The binder covers a mostly helical surface of a bacterial DUF1844 domain-containing protein. Two helical stretches mix greasy side chains with serines and asparagines, and an adjoining loop presents phenylalanine, isoleucine and proline.

Target sequence: MVEEKMSQSEMQFIQFVSMLSNSAMQHLGKFINPVTGKIEKSLEAAKATIDLLAMFKEKTKNNLTRREEETLNNSLANLQLNYADEAKREEEKPKGETKKSP

The binder is a nanobody, numbered sequentially along its chain, and it starts as: QVQLVESGGGLVQAGGSLRLSCAASGRTSSIYTIGWFRQAPGKEREIVGAIDLNGGYLYYADSVRGRVTISRDYAQNTVYLQMNSLKPEDTAVYYCAASRNLLFFGVDSPSDYDYWGQGTQVTVSS

Predicted complex (target, then binder):
């Protein structure tokens, strides 16, 4: 018997965080976009999405369930680390190679 | 409660192709990730690939990248694993697994999956 149930609101919140996290990860080259079938890397788009999640965390402060808060915090921490790693890798690349798809 | 049933396994010659199916039934609105795992004799269960049911994002393990494709059929609540250019080392029991976790992070860890199918045998002969 499944004992942990989420309200519709909590589920929608976590789905929203998941959607943005996956979009950011796709822009970091970690996930494949199913619509295009390609890695469509853009550090600018990833940063914008991560900043949006950070803004969302600030606007929802003290108004989240524990699961919502943990999900958002863990997602942001993970995305910020992946962003930093990828940004460093891009700074070390020769010019002209940053957008080539495999 | 979610039930997962794999099908499509069997014996295939090296270089051949096989499509596995994972049919999900029950309270499927509570699952957000379908992962394909495999376990060869004497080895640990390992990720093959996964699909995020919300947005359709895909992950493939390096060992199979370029040789497998995961797709879904919304009407049938079914996820497919298409495997091409099969090798004897692909011989294993293949499992589909489902996660109630809304996050797609950690898709390669069996411990993140709540429901498991019984498995279907894939045997690749030389």
């Amino acid at each position: 018997m499944v004992e942990e149930k989420m309200s519709q609101s909590e589920m929608q919140f976590i789905q929203f965080v998941s959607m943005l996290s996956n979009s950011a990860m796709q822009h970091l080259g970690k996930f494949i976009n199913p619509v295009t079938g390609k890695i469509e890397k853009s550090l600018e788009a990833a940063k914008a999405t991560i900043d949006l999640l950070a803004m969302f965390k600030e606007k929802t402060k003290n108004n989240l369930t524990r699961r919502e808060e943990e999900t958002l915090n863990n997602s942001l921490a993970n995305l910020q680390l992946n962003y930093a790693d990828e940004a460093k890798r891009e700074e070390e690349k020769p010019k002209g190679e940053t957008k080539k798809s495999p | 409660q979610v039930q997962l049933v794999e099908s499509g396994g069997g014996l295939v010659q090296a270089g051949g192709s096989l499509r596995l199916s994972c049919a999900a039934s029950g309270r499927t609105s509570s699952i957000y990730t379908i992962g394909w795992f495999r376990q060869a004799p004497g080895k640990e269960r390992e990720i093959v690939g996964a699909i995020d049911l919300n947005g359709g994002y895909l992950y493939y393990a390096d060992s199979v990248r370029g040789r497998v494709t995961i797709s879904r059929d919304y009407a049938q609540n079914t996820v497919y694993l298409q495997m091409n250019s099969l090798k004897p080392e692909d011989t294993a029991v293949y499992y589909c697994a489902a996660s109630r976790n809304l996050l797609f992070f950690g898709v390669d860890s069996p411990s993140d999956y709540d429901y498991w199918g019984q498995g279907t045998q894939v045997t690749v002969s030389s």

All structures here, and all judgments of whether a swap helps, hurts or preserves binding, are computed rather than measured.

At the outset, the binder's CDR3 residues Leu102, Leu103 and Phe105 lie against the helices, while Phe104 meets target Phe31 in the loop. In CDR2, Asp52 hydrogen-bonds to target Asn22, Tyr57 spans helix and loop, and Leu58 pairs its backbone with that of target Ile32. Framework Tyr60 also rests on Ile32.

Round 1 combines Leu58Tyr and Leu103Asn, and the variant is predicted to perform worse than the starting design, which remains the current lead. No reliable pose emerges, so the new contacts are unknown. Asparagine may be too polar to replace leucine against target Ser18 and Thr71, or tyrosine may disturb the backbone pairing with Ile32.

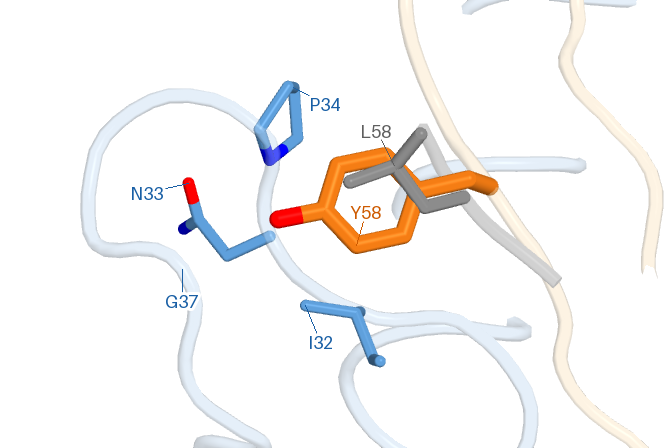
Leu58Tyr is shown with the old side chain in gray, the new one in orange, and target Ile32, Asn33, Pro34 and Gly37 in blue. Here and below, any dashes link polar atoms that lie close in one sampled model; some don't hold up in repeat predictions, and the text doesn't count them.

In round 2, the computed verdict on Phe105Ile is improved binding. Phenylalanine sits among target Ser21, Met25, Ser75, Asn78 and Leu79. Isoleucine keeps Met25, Asn78 and Leu79, and binder Leu58 now also packs against target Ile32. A compact, branched hydrophobe may let the binder settle more comfortably between the helices. This variant becomes the current lead.

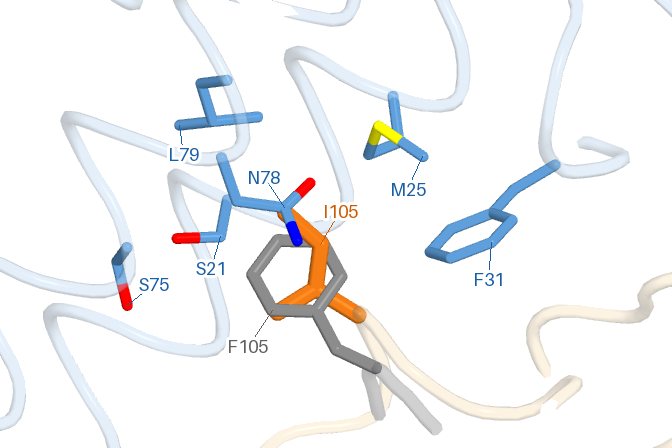
Phe105Ile is shown among target Ser21, Met25, Phe31, Ser75, Asn78 and Leu79.

Carrying Tyr32Phe in round 3, the nanobody is expected to bind about as well as the current lead. Neither ring at this CDR1 position makes lasting contact with the target, which may be why removing the hydroxyl matters little. Tyrosine stays.

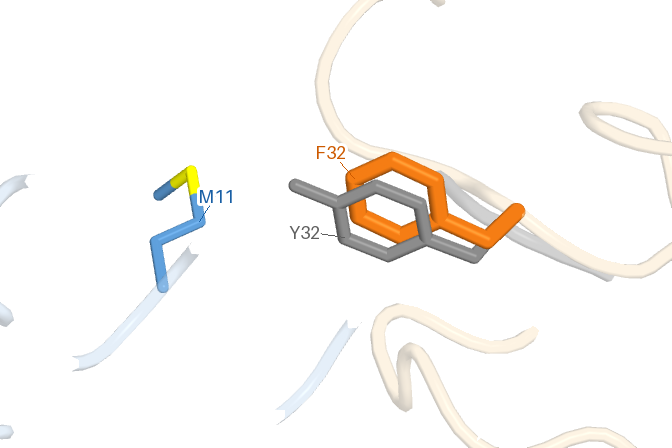
Tyr32Phe is shown with target Met11.

Round 4 pairs Leu102Met with Gly106Phe, and the variant is predicted to perform far better than the current lead. Methionine keeps leucine's contact with target Ile14 and its backbone hydrogen bond to Ser18, and also reaches Gln15. Where glycine made no stable contact, Phe106 lies against target Asn74 and Asn78. Binder Ile105 also picks up target Phe31 and Ser75. Broader coverage of the helices plausibly explains the gain, though neither swap can be credited alone. Both are carried forward.

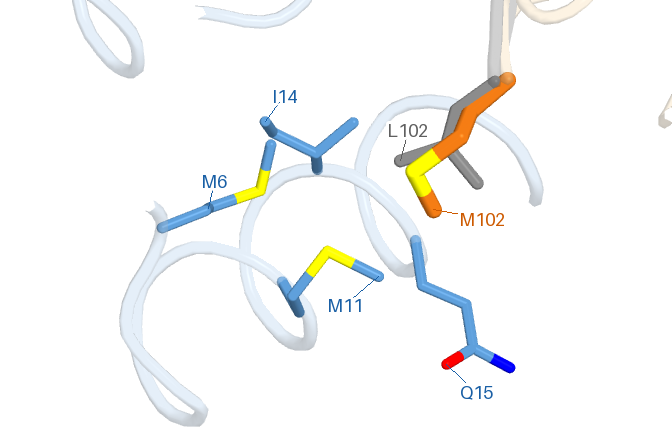
Leu102Met is shown beside target Met6, Met11, Ile14 and Gln15.

For Tyr57Phe in round 5, the modelled verdict is reduced binding. The ring still meets target Asn22, Gln26 and Pro34, but trades Phe31 for Asn33. Tyrosine's hydroxyl has no identified hydrogen bond to the target, so it may instead help orient the ring on this partly polar patch. The swap is dropped.

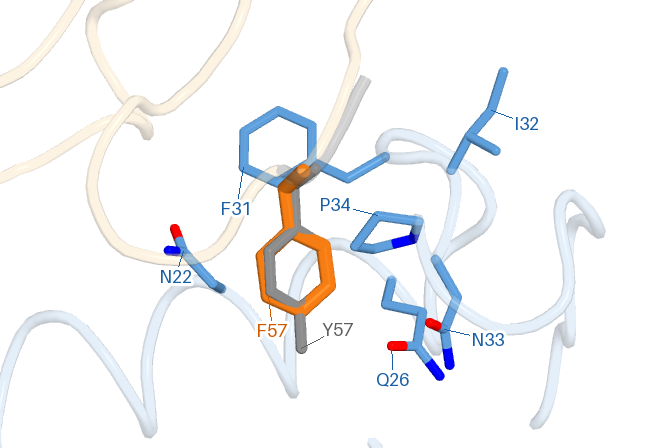
Tyr57Phe is shown with target Asn22, Gln26 and the loop from Phe31 to Pro34.

With Gly56Gln and Tyr57Phe in round 6, the binder is expected to be far weaker than the current lead. Glycine only grazes target Pro34, and glutamine merely brushes Ile32, Asn33 and Pro34. Phe57 keeps target Asn22, Gln26 and Phe31 but loses Pro34, which binder Leu58 now meets. The loss exceeds that of Tyr57Phe alone, suggesting that glycine's backbone freedom helps shape CDR2. Neither swap is kept.

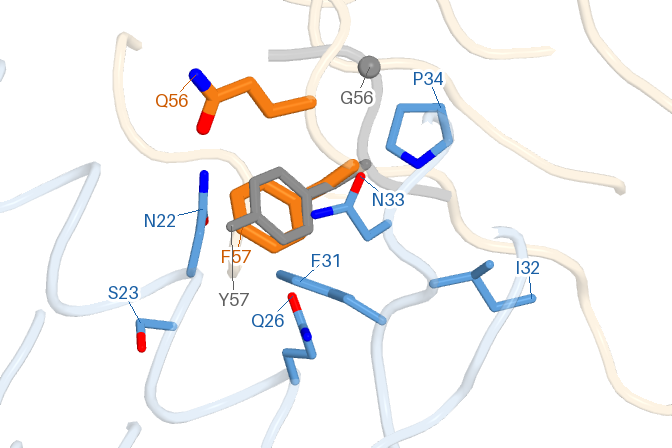
Gly56Gln and Tyr57Phe are shown near target Asn22, Gln26, Phe31 and Pro34.

Round 7 tries Phe104Ile, which is predicted to perform far worse than the current lead. Phe104 rests against target Phe31, whereas the isoleucine variant cannot be placed with confidence. The likely lesson is that this spot needs a broad aromatic ring against the target's own, something a shorter, branched side chain cannot supply. Phe104 stays.

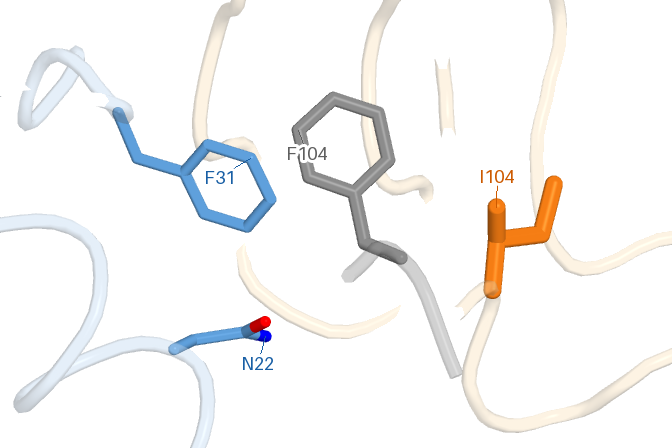
Phe104Ile is shown beside target Asn22 and Phe31.

The computed verdict on round 8, Tyr57Lys with Arg100Lys, is greatly reduced binding. In the lead, Tyr57 covers target Asn22, Gln26, Phe31 and Pro34, while Arg100 only skims target Val2. The variant has no dependable pose. Losing the well-packed ring is the more obvious suspect, but this pair cannot establish that, and both swaps are discarded.

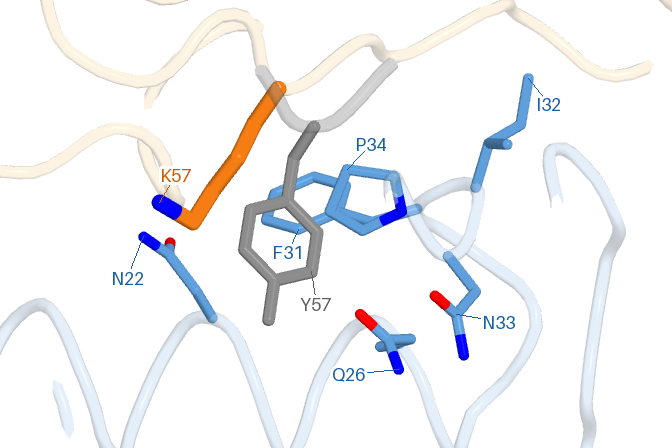
Tyr57Lys is shown with target Asn22, Gln26, Phe31 and Pro34.

Carrying Leu103Ala and Ile105Gly in round 9, the nanobody is expected to bind far more weakly than the current lead. Leu103 contacts target Ser18 and Thr71, and Ile105 fills the space among Ser21, Met25, Phe31, Ser75 and Asn78. With both cut back, the binder's placement becomes uncertain, probably because CDR3 loses much of the hydrophobic bulk that seats it. The lead is unchanged.

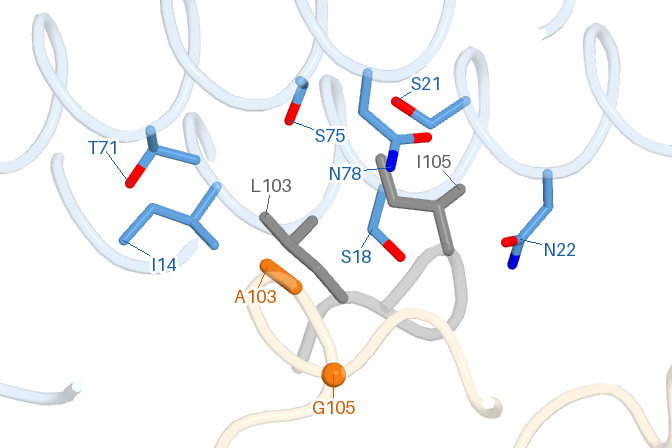
Leu103Ala and Ile105Gly are laid onto the earlier design's pose, near target Ser18, Ser21, Thr71, Ser75 and Asn78.

Round 10 joins Tyr32Phe to Phe106Met, and the variant is predicted to perform worse than the current lead. Position 32 gives up a faint touch on target Met11, and Met106 holds target Asn78 but not Asn74. Elsewhere, binder Phe104 gains target Asn22 and binder Val107 loses target Phe31. Since Tyr32Phe alone is about neutral in an earlier lead, the likelier cause is replacing a flat ring with a narrow, flexible chain at 106. Neither swap goes forward.

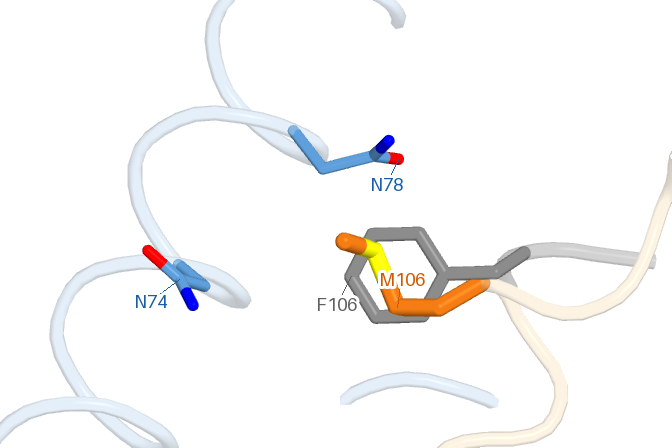
Phe106Met is shown beside target Asn74 and Asn78.

In round 11, the modelled verdict on Tyr57Lys alone is sharply reduced binding. Tyrosine's packing across target Asn22, Gln26, Phe31 and Pro34 gives way to a complex with no trustworthy arrangement. This swap is therefore enough to produce a loss like that of round 8. A flexible, charged chain seems a poor substitute for a ring spanning helix and loop, and Tyr57 stays.

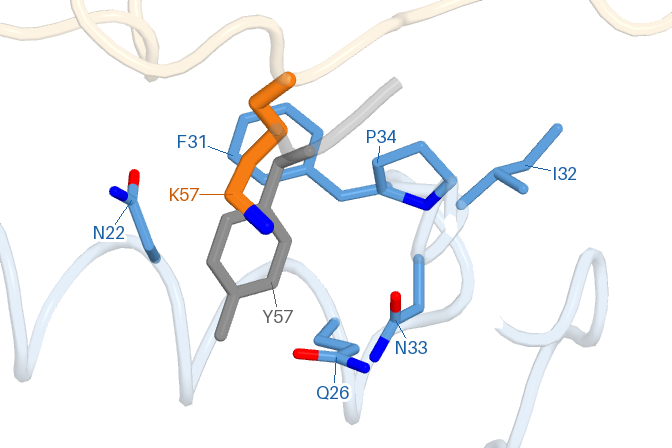
Tyr57Lys is shown near target Asn22, Gln26 and the loop from Phe31 to Pro34.

With Tyr57Ile and Ile105Tyr in round 12, the binder is expected to be much weaker than the current lead. The pair removes the ring beside target Phe31 and Pro34 and puts a large, polar-tipped one where isoleucine meets Met25 and Ser75. Either could hurt, and without a credible pose there are no new contacts to consult. Both are dropped.

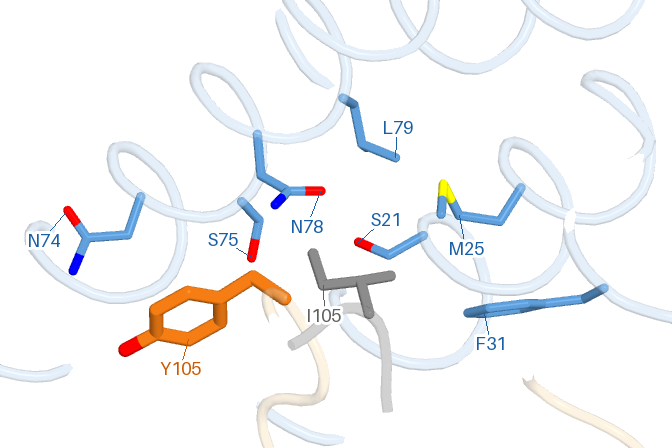
Ile105Tyr is laid onto the earlier design's pose, among target Ser21, Met25, Phe31, Ser75 and Asn78.

Round 13 brings Gly55Glu and Asp108Ser, and the variant is predicted to perform better than the current lead. Gly55 hardly reaches target Pro34, whereas glutamate packs against Met19 and hydrogen-bonds to Asn22. Its methylenes suit methionine, and its carboxylate can accept a bond from an amide. Binder Leu103 also gains target Val17. Position 108 has no persistent contact before or after, so Glu55 offers the visible explanation, although Ser108 could act through charge or loop shape. Both enter the lead.

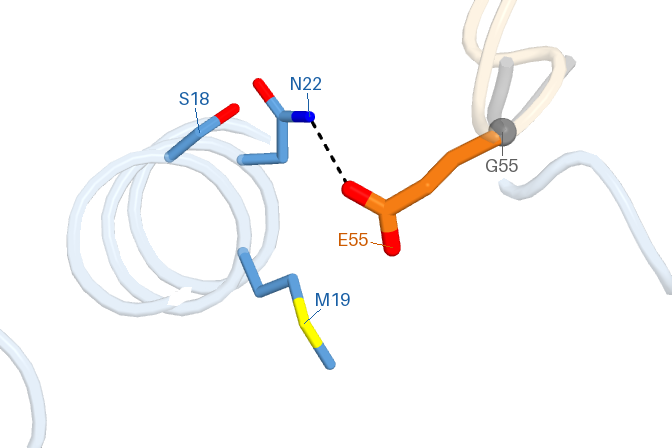
Gly55Glu is shown with target Ser18, Met19 and Asn22.

For Tyr59Ile with Ile105Ser in round 14, the computed verdict is greatly reduced binding. Position 59 contacts target Phe31 either way, but Ser105 only brushes Asn22, Met25, Phe31 and Asn78 in place of isoleucine's close packing. Binder Glu55 loses target Met19 and Asn22. The backbone bond from binder Met102 moves from Ser18 to Asn22, which the backbone of binder Phe104 now also engages. A small polar residue at 105 may let the interface slip, though Ile59 could contribute. The lead stands.

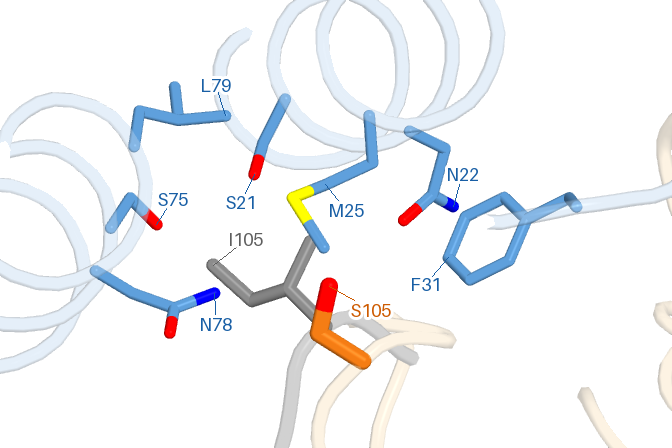
Ile105Ser is shown among target Ser21, Asn22, Met25, Phe31 and Asn78.

Carrying Met102Leu and Ile105Tyr in round 15, the nanobody is expected to bind far more weakly than the current lead. Leucine retains target Ile14 and the backbone bond to Ser18 but loses Met11 and Gln15. Tyrosine gains a hydrogen bond to target Ser75 while losing Met25, and binder Leu103 leaves target Val17. The new bond apparently cannot repay the lost packing, and neither swap is kept.

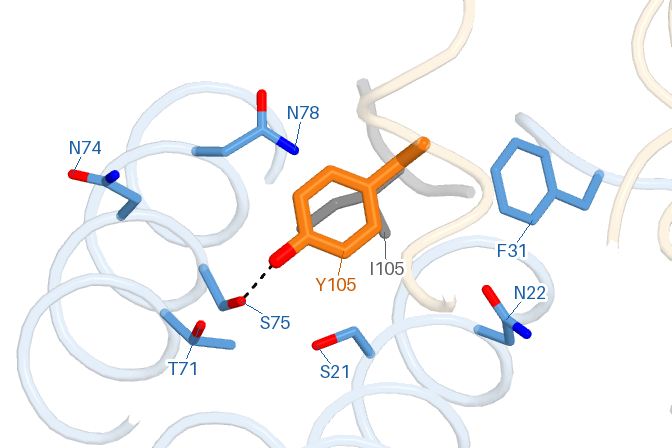
Ile105Tyr is shown with target Ser21, Phe31, Ser75 and Asn78.

Round 16 combines Ile105Phe and Phe106Ala, and the variant is predicted to perform worse than the current lead. Phe105 meets the same target residues as isoleucine, but Ala106 lets go of Asn74 and Asn78, and binder Leu103 loses target Val17. Extra bulk at 105 seems no substitute for a ring at 106, so both swaps are set aside.

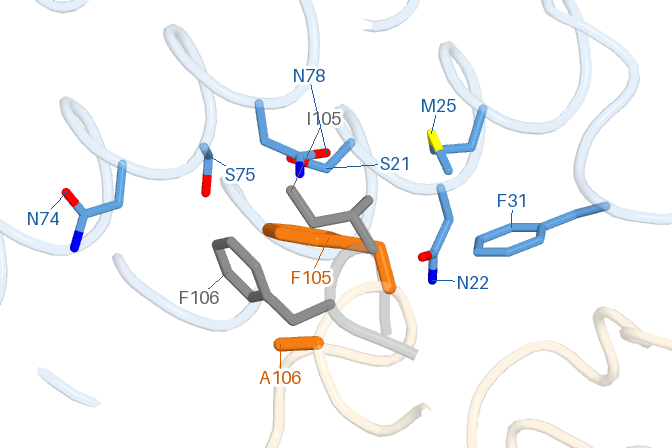
Ile105Phe and Phe106Ala are shown near target Met25, Phe31, Asn74, Ser75 and Asn78.

The modelled verdict on round 17, Leu58Ala with Ile105Phe, is much weaker binding. Alanine preserves the backbone bond with target Ile32 but loses the packing against it. Phe105 adds target Leu79 to isoleucine's partners, while binder Leu103 again loses target Val17. The larger ring may nudge CDR3 out of place just as the smaller side chain loosens CDR2. The current lead is retained.

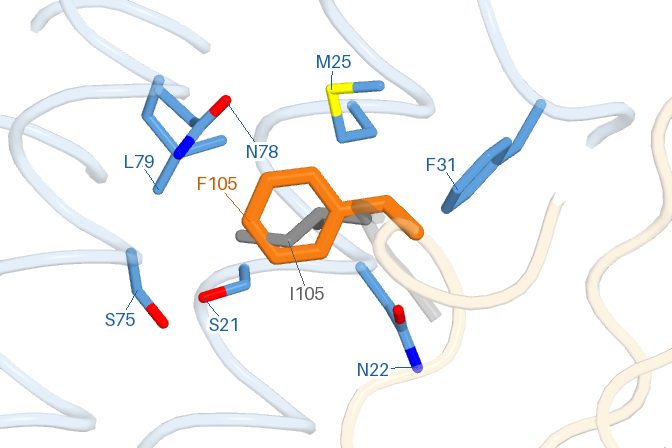
Ile105Phe is shown among target Ser21, Met25, Phe31, Ser75, Asn78 and Leu79.

With Leu103Ile and Phe106Val in round 18, the binder is expected to be weaker than the current lead. Ile103 keeps target Ser18 and Thr71 but exchanges Val17 for Ile14, and Val106 reaches Asn78 without Asn74. Both remain hydrophobic, so shape and reach probably matter here, though their separate costs are unknown. Neither is adopted.

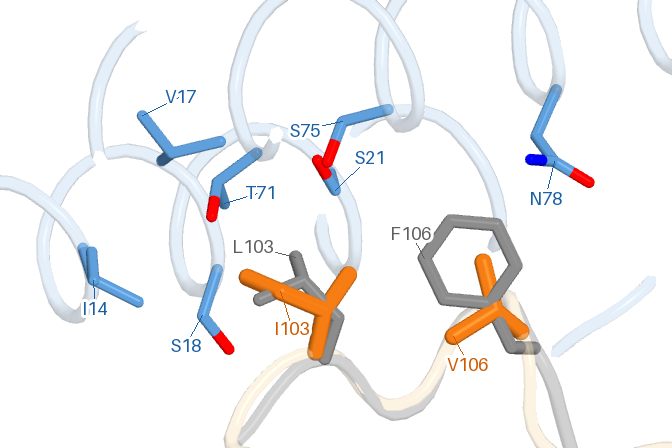
Leu103Ile and Phe106Val are shown with target Ile14, Val17, Ser18, Thr71 and Asn78.

The best design overall is the lead from round 13, carrying Gly55Glu, Leu102Met, Phe105Ile, Gly106Phe and Asp108Ser. It is predicted to bind far better than the starting design, with a confidently modelled interface.

Final sequence: QVQLVESGGGLVQAGGSLRLSCAASGRTSSIYTIGWFRQAPGKEREIVGAIDLNEGYLYYADSVRGRVTISRDYAQNTVYLQMNSLKPEDTAVYYCAASRNMLFIFVSSPSDYDYWGQGTQVTVSS

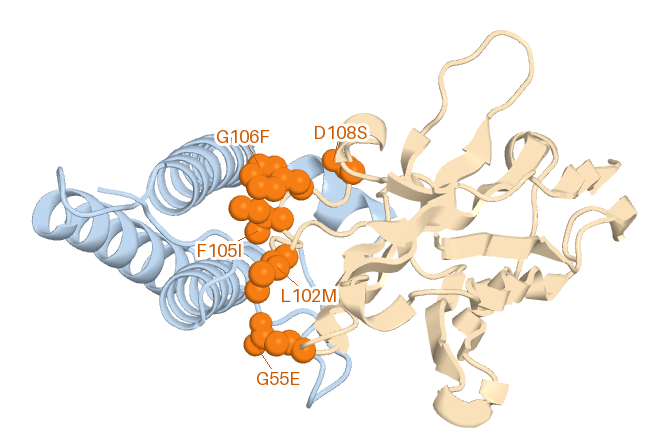
The whole final complex is shown with the target in pale blue, the binder in pale orange, and side chains that differ from the start as orange spheres.

Against this target, the predictions favor a hydrophobic run of CDR3 residues from 102 to 106, each with a particular shape. Single swaps support an aromatic Phe104 against target Phe31 and a compact Ile105 between the helices. Paired swaps suggest a long methionine at 102 along target Met11, Ile14 and Gln15, leucine at 103 beside Val17, and phenylalanine at 106 across Asn74 and Asn78.

In CDR2, they favor tyrosine at 57, where even phenylalanine falls short. With less certainty, they favor glycine at 56, leucine at 58 to add packing to the backbone bond with target Ile32, and glutamate at 55 facing Met19 and Asn22, introduced only alongside Ser108. The changes to avoid are lysine at 57, loss of the ring at 104 or 106, and tiny, polar or aromatic residues at 105. Side chains that fit this surface closely are predicted to serve better than bulk or a hydrogen bond gained at the expense of packing.